Minibinder design against a Mesorhizobium DUF982 protein

A lone cysteine, set in a helix among leucines and a methionine, marked one face of the target, a DUF982 domain-containing protein from Mesorhizobium. A 69-residue minibinder was mutated against this protein in rounds, each starting from the best design so far, called the current lead. All structures and outcomes were computed predictions, and none was measured.

Target sequence: FERPVVVQLSRHAAERVVFDVNDAATILLRDLTRETEKRKAAMDACLRVLRGESHPPAARRAFVAAALEAKILRSD

Starting binder: MSRRELREVLREALENAERALRRGDREAYRRRLLFIAAFFEDVTGEPIDTNEDEPPEILERRIRRALAA

Predicted complex (target, then binder):
């Protein structure tokens, strides 16, 4: 990502720094489990980057939107 | 990422996909499995066949087979 995204998965968890699509994908796979439209969009955007069909900025924006919806976003 | 760490992440992701299926959300189940297969291939370089004419349960079996290897 052009700038790291900082999330905190719960008020008891340490902050997580998300540097790239693989970090974002790991969070989407493990920690963001609600089936929302923003989560689906973030997964789709990350998938396109992993396939070489899109660029990291698009995945970053979609992930930030999903993190904001899930109320885990701390810094972007 | 180590192969061991990858297995841990993706087994957790499979559990989440199965929860979606138990809720009756087959679309979420299929989407999660497609994402898992793409992530596995990106990390390992080993392709997983994602034939869309097959039920998603077949894709799950392919993923689990790949993880066991």
């Amino acid at each position: 990502f052009e700038r790291p995204v900082v999330v905190q998965l719960s008020r008891h968890a340490a902050e997580r720094v998300v540097f790239d699509v693989n970090d974002a994908a790991t969070i989407l796979l493990r920690d963001l489990t609600r089936e929302t439209e923003k989560r689906k969009a973030a997964m789709d955007a990350c998938l396109r980057v992993l396939r070489g069909e899109s660029h990291p900025p698009a995945a970053r924006r979609a992930f930030v939107a999903a993190a904001l919806e899930a109320k885990i976003l701390r810094s972007d | 990422m180590s192969r061991r760490e990858l297995r841990e992440v993706l087994r957790e992701a499979l559990e989440n996909a199965e929860r979606a299926l138990r809720r009756g959300d087959r679309e979420a189940y299929r989407r999660r499995l497609l994402f898992i297969a793409a992530f596995f291939e990106d990390v390992t370089g080993e392709p997983i066949d994602t034939n869309e004419d097959e039920p998603p349960e077949i894709l799950e079996r392919r993923i689990r087979r790949a993880l066991a290897a």

Round 1 applied E12Q+A13F+F35M, changing two residues in the binder's first helix and one in its second. The starting design had no reliable placement on the target, so its contacts were unknown. The mutations were predicted to destabilize the complex. The variant could not be placed reliably either, leaving no contacts to explain the loss.

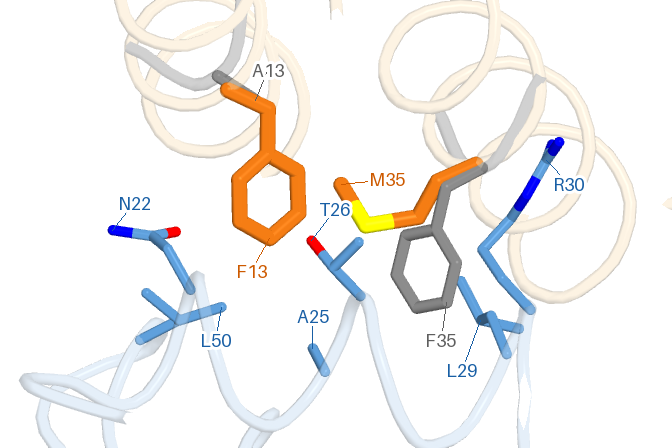
F35M and A13F, with the old binder laid onto the new pose, old side chains in gray, new ones in orange, and target residues including Ala25, Thr26 and Leu29 in blue. Here and below, any dashes link polar atoms that lie close in one sampled model; some don't hold up in repeat predictions, and the text doesn't count them.

Round 2 tried M1H+A13L, at the binder's N-terminus and in its first helix. The computed binding verdict was unfavorable. The pose remained uncertain, so the effect of a larger side chain at position 13 could not be read from it.

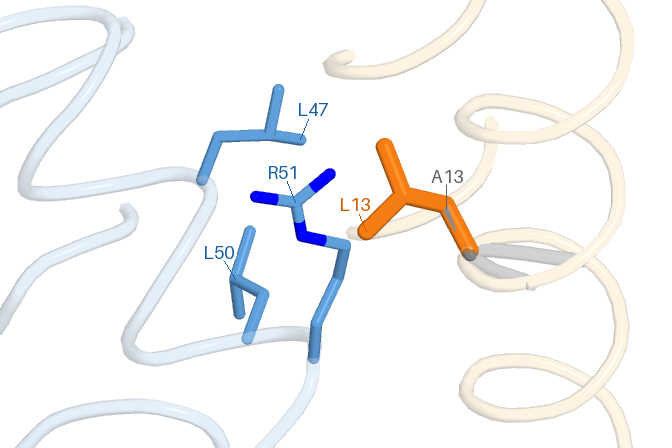
A13L with target Leu47, Leu50 and Arg51, the old binder laid onto the new pose.

Round 3 made A13V+R23D+F39K, enlarging the same alanine, reversing a first-helix charge and replacing a second-helix ring with lysine. The binder was now expected to bind less readily. No dependable pose emerged to show why.

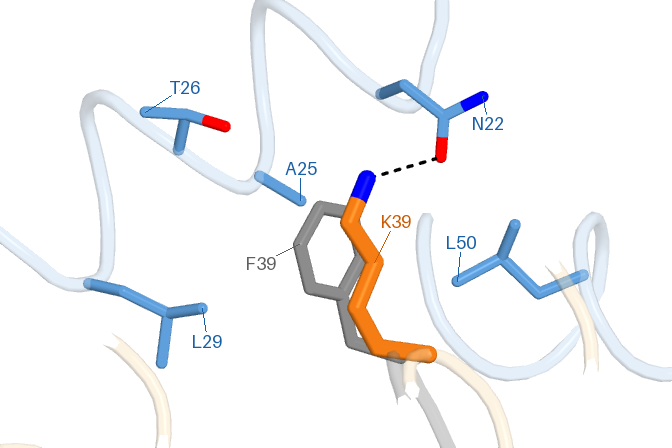
F39K with target Asn22, Ala25, Thr26, Leu29 and Leu50.

Round 4, M1F+N16W, put aromatic side chains at the binder's N-terminus and in its first helix. The modelled outcome was a less stable complex, again without a trustworthy placement for either ring.

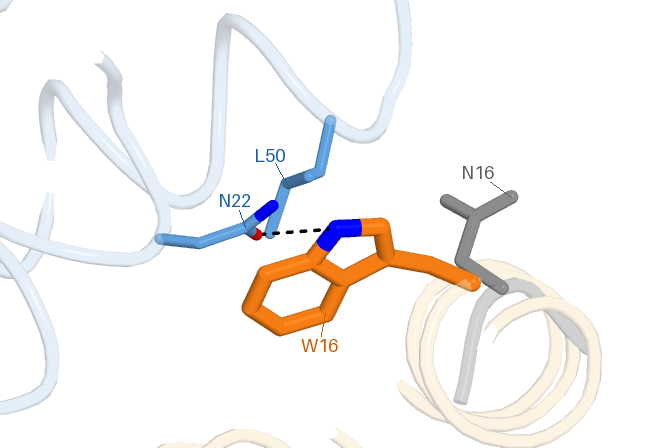
N16W with target Asn22 and Leu50, the old binder laid onto the new pose.

Round 5, M1E+V9S+L10Q, made the binder's first residue acidic and two hydrophobic first-helix residues polar. For this set the predicted verdict was unfavorable. The pose was still unresolved, and the starting design remained the current lead.

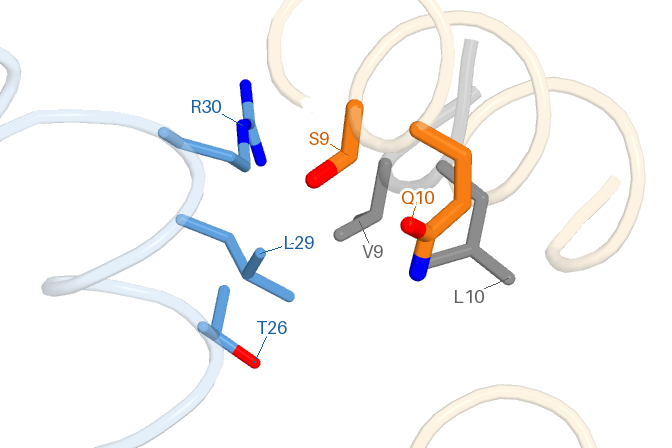
V9S and L10Q with target Thr26, Leu29 and Arg30.

Round 6 made F39Y+V43N, adding polar groups a turn apart on the binder's second helix, where neither old residue had known contacts. The binder was now predicted to bind far more readily, and the variant became the current lead. In a newly well-defined pose, binder Tyr39 lay against target Ala25, Thr26 and Leu29 and hydrogen-bonded to Thr26, while binder Asn43 grazed target Asn22. A ring tipped with a hydroxyl plausibly suited this partly polar patch, although the shares of the two mutations could not be separated.

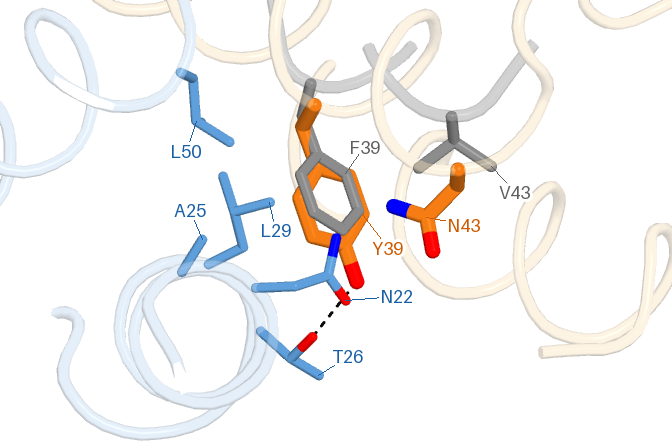
F39Y and V43N with target Asn22, Ala25, Thr26 and Leu29.

Round 7 applied R32S+Y39F+D42Q along the second helix. Binder Arg32 had formed a salt bridge with target Glu35 but also sat near the positive target Arg39. Binder Tyr39 had its hydrogen bond to target Thr26, and binder Asp42 had hydrogen-bonded to target Asn22 and touched Leu50. The set was predicted to stabilize the complex greatly and was carried forward.

Ser32 made no lasting contact, Phe39 rested on target Asn22, Ala25 and Leu29, and Gln42 kept only the Leu50 contact. Elsewhere, binder Ala13 reached target Leu29, and binder Arg31 took over the salt bridge to Glu35. Relieving the repulsion between arginines while keeping a partner for the glutamate may have outweighed the lost hydrogen bonds.

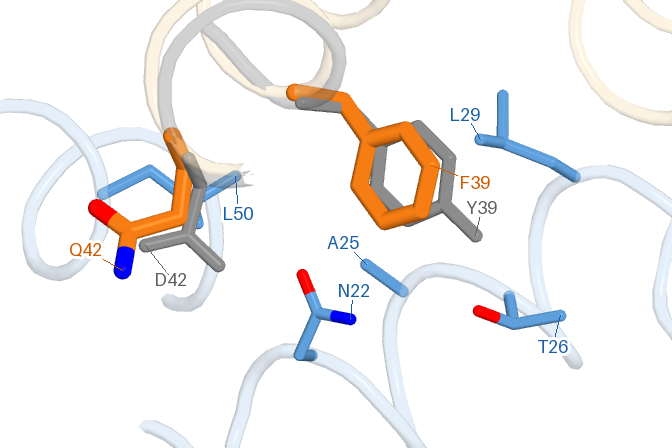
Y39F and D42Q with target Asn22, Ala25, Thr26, Leu29 and Leu50.

Round 8 changed the same positions with S32T+F39Y+Q42N. Binder Ser32 had lacked a steady partner, Phe39 had covered target Asn22, Ala25 and Leu29, and Gln42 had leaned on target Leu50. The computed verdict on binding was favorable, and all three mutations entered the current lead. Thr32 just brushed target Met43, Tyr39 regained its hydrogen bond to Thr26, and the shorter Asn42 hydrogen-bonded to Asn22 while still touching Leu50. The gain probably came from recovering these polar contacts without bringing back Arg32.

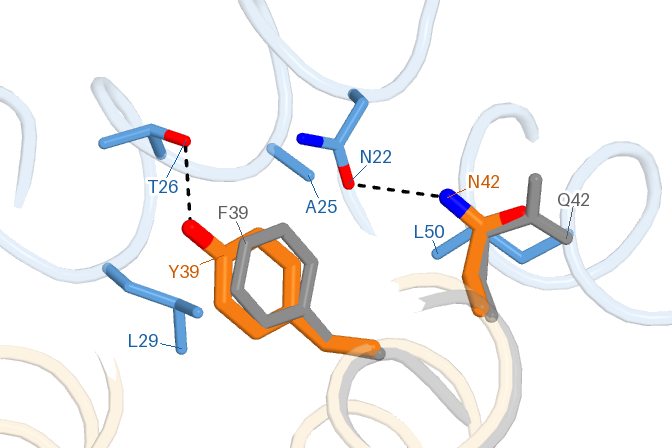
F39Y and Q42N with target Asn22, Ala25, Thr26, Leu29 and Leu50.

Round 9 tried F35M+A38L+Y39E. Binder Phe35 had occupied a hydrophobic patch formed by target Ala25, Leu29, Met43, Leu47 and the lone cysteine, Cys46. Binder Ala38 had touched target Leu50, and Tyr39 had covered the area around Thr26. The binder was now expected to bind far less readily.

Met35 reached the same residues as the ring, Leu38 extended to target Arg51, and Glu39 touched Asn22 and Ala25 but not Thr26 or Leu29. Binder Arg31 gained a salt bridge to target Asp44, but binder Val9 lost Leu29 and binder Asp25 approached the similarly charged target Glu35. Poorer coverage of Leu29 and the loss of both rings were likely costs.

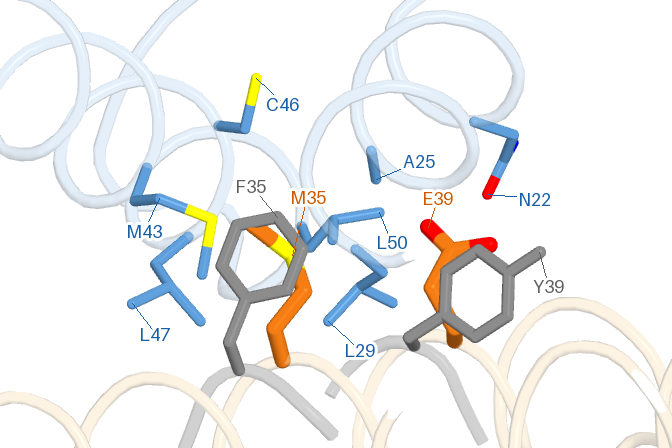
F35M and Y39E with target Asn22, Ala25, Leu29, Met43, Cys46 and Leu47.

Round 10 made R31W+F35Y+A38F. Binder Arg31 had paired with target Glu35 while lying against the positive Lys40, Phe35 had filled the hydrophobic patch, and Ala38 had met Leu50. The predicted outcome was a strongly destabilized complex. Trp31 traded the salt bridge for contact with target Met43, Asp44 and Leu47, Tyr35 no longer reached Cys46, and Phe38 lay on Leu47 and Arg51. Binder Ala13 also lost Leu29, and Asn42 lost its hydrogen bond, suggesting that the added bulk had shifted the binder.

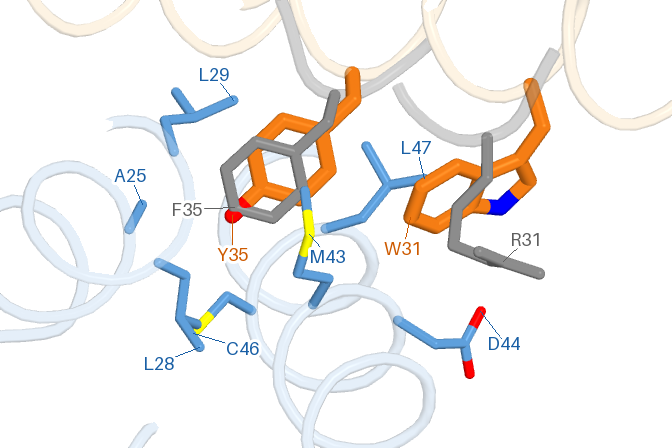
F35Y and R31W with target Ala25, Leu29, Met43, Asp44, Cys46 and Leu47.

Round 11 applied A13I+F35E+E41S. Binder Ala13 had touched target Leu29, Phe35 had sat beside Cys46, and Glu41 had no regular partner. The modelled binding verdict was strongly unfavorable. The binder lost its defined pose, perhaps because a carboxylate is costly to remove from water and place among nonpolar side chains.

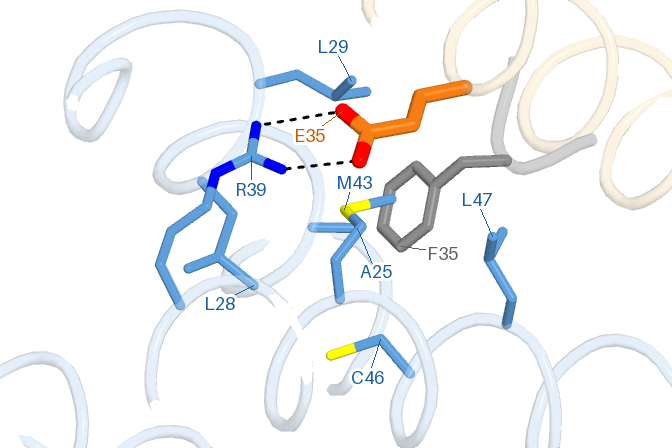
F35E with target Ala25, Leu29, Arg39, Met43, Cys46 and Leu47.

Round 12, E12F+F35Q, replaced binder Glu12, which had formed a salt bridge with target Arg30, along with the ring in the hydrophobic patch. The binder was now predicted to bind much less readily. No reliable pose remained. Even an uncharged polar residue may have suited the patch poorly, though removing the salt bridge could also have contributed.

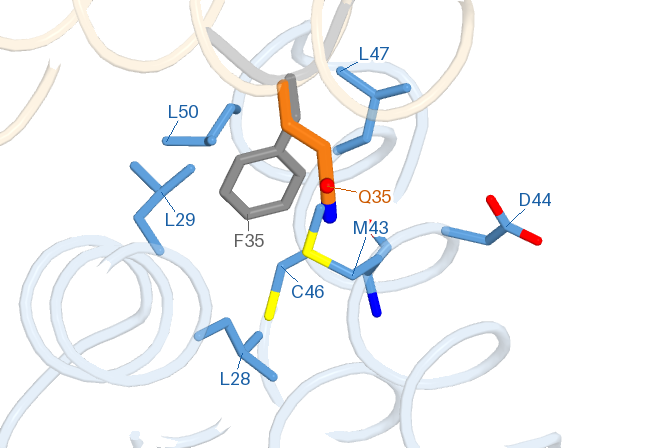
F35Q with target Leu29, Met43, Cys46 and Leu47, the variant laid onto the earlier design's pose.

Round 13 tried V9Q+Y39S. Binder Val9 had lain against target Leu29 and Arg30, and Tyr39 against Ala25, Thr26 and Leu29. The pair was computed to destabilize the complex greatly. Gln9 kept only Arg30 and Ser39 made no consistent contact, although binder Arg31 picked up target Met43. Both mutations withdrew from Leu29, and the hydrogen bond to Thr26 disappeared, which together probably explained the loss despite an intact Phe35.

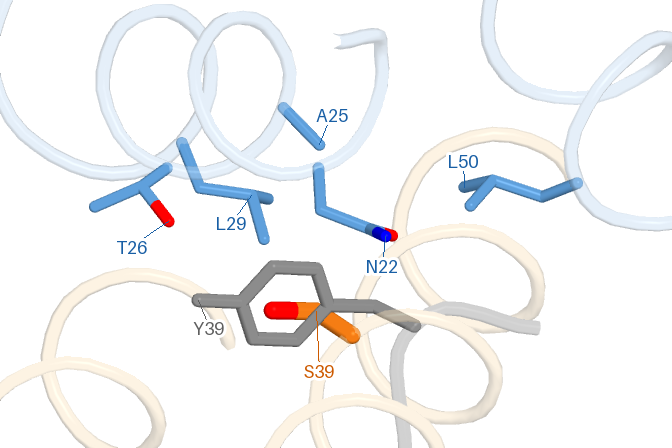
Y39S with target Asn22, Ala25, Thr26, Leu29 and Leu50.

Round 14 made V9A+R23D+F35E. Binder Val9 had touched target Leu29 and Arg30, Arg23 had no steady contact, and Phe35 had spanned the hydrophobic patch. Here the predicted verdict was strongly unfavorable. Ala9 retained only Arg30, and Asp23 remained unengaged. Glu35 of the binder formed a salt bridge with target Arg39 but kept only Met43 from the patch.

Binder Glu12 and Asn16 gained contacts around target Arg30 and Thr33, while Ala38 left Leu50 and both Asn42 and Asn43 lost hydrogen bonds to target Asn22. The new interactions apparently could not make up for an uncovered patch and a loosened second helix.

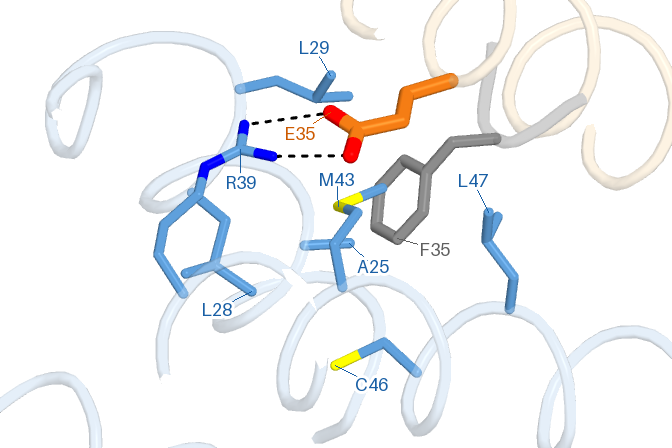
F35E with target Leu28, Leu29, Arg39, Met43, Cys46 and Leu47.

Round 15 applied V9A+L34F+F35Y. Binder Val9 and Phe35 had both touched target Leu29, while Leu34 had only skimmed target Leu47 and Arg51. The binder was now expected to bind far less readily. It could not be placed with confidence, so contacts offered no explanation, though the result was consistent with a hydroxyl fitting poorly at position 35.

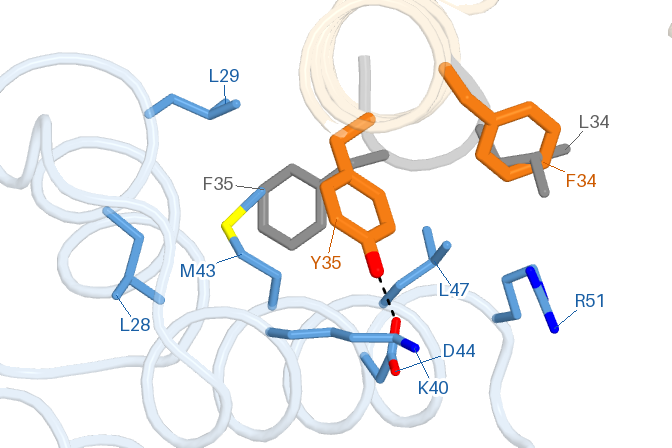
F35Y and L34F with target Leu29, Met43, Leu47 and Arg51.

Round 16 tried A13I+Y39R+N42M. Binder Ala13 and Tyr39 had shared target Leu29, and Tyr39 and Asn42 had hydrogen-bonded to Thr26 and Asn22, respectively. The modelled outcome was a far less stable complex. The pose became uncertain, possibly through crowding at position 13 or the loss of those hydrogen bonds.

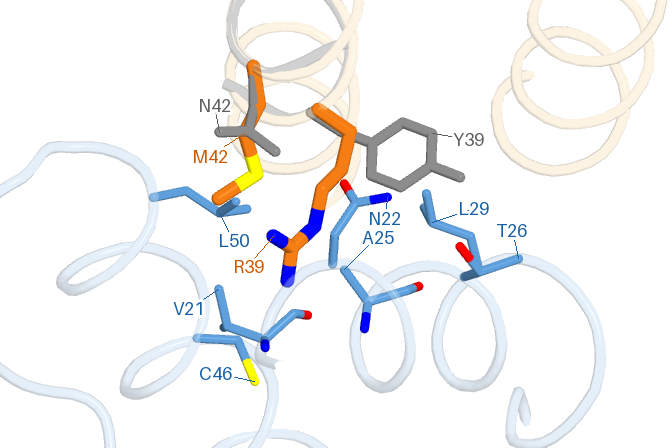
Y39R and N42M with target Asn22, Thr26, Leu29 and Leu50, the variant laid onto the earlier design's pose.

The best design overall came from round 8. It differed from the start by R32T+F39Y+D42N+V43N, had a confidently modelled interface, and was predicted to bind far better.

Final binder: MSRRELREVLREALENAERALRRGDREAYRRTLLFIAAYFENNTGEPIDTNEDEPPEILERRIRRALAA

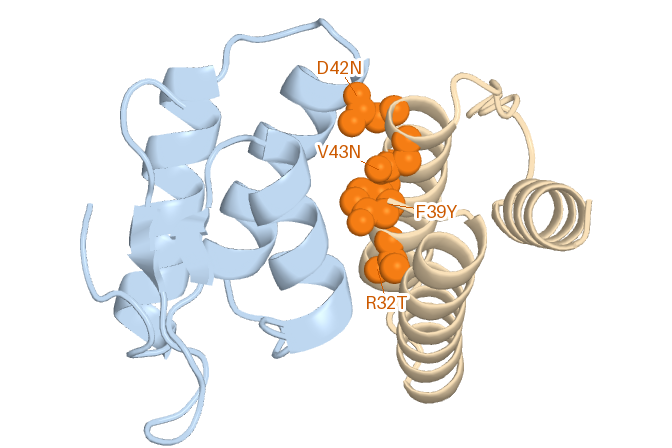
The whole final complex, with the target in pale blue, the binder in pale orange and the side chains that differ from the start as orange spheres.

The predictions favored a binder that covered the target's hydrophobic patch and met its rim with polar groups. At the center, binder Phe35 contacted target Ala25, Leu29, Met43, Cys46 and Leu47. Every variant with methionine, tyrosine, glutamine or glutamate there did worse, though each carried other mutations too. Binder position 39 favored an aromatic ring: phenylalanine served in one lead, and tyrosine added a hydrogen bond to target Thr26. Small nonpolar binder residues completed the packing, with Val9 and Ala13 on target Leu29 and Ala38 on Leu50.

At the rim, the favored design offered Asn42 and Asn43 to target Asn22, Glu12 to target Arg30 and Arg31 to target Glu35, with a small neutral residue at position 32. The predictions disfavored combinations that put charged or small polar side chains at binder positions 35 or 39, added bulk at 13 or 38, kept an arginine near target Arg39, or left target Leu29 less well covered.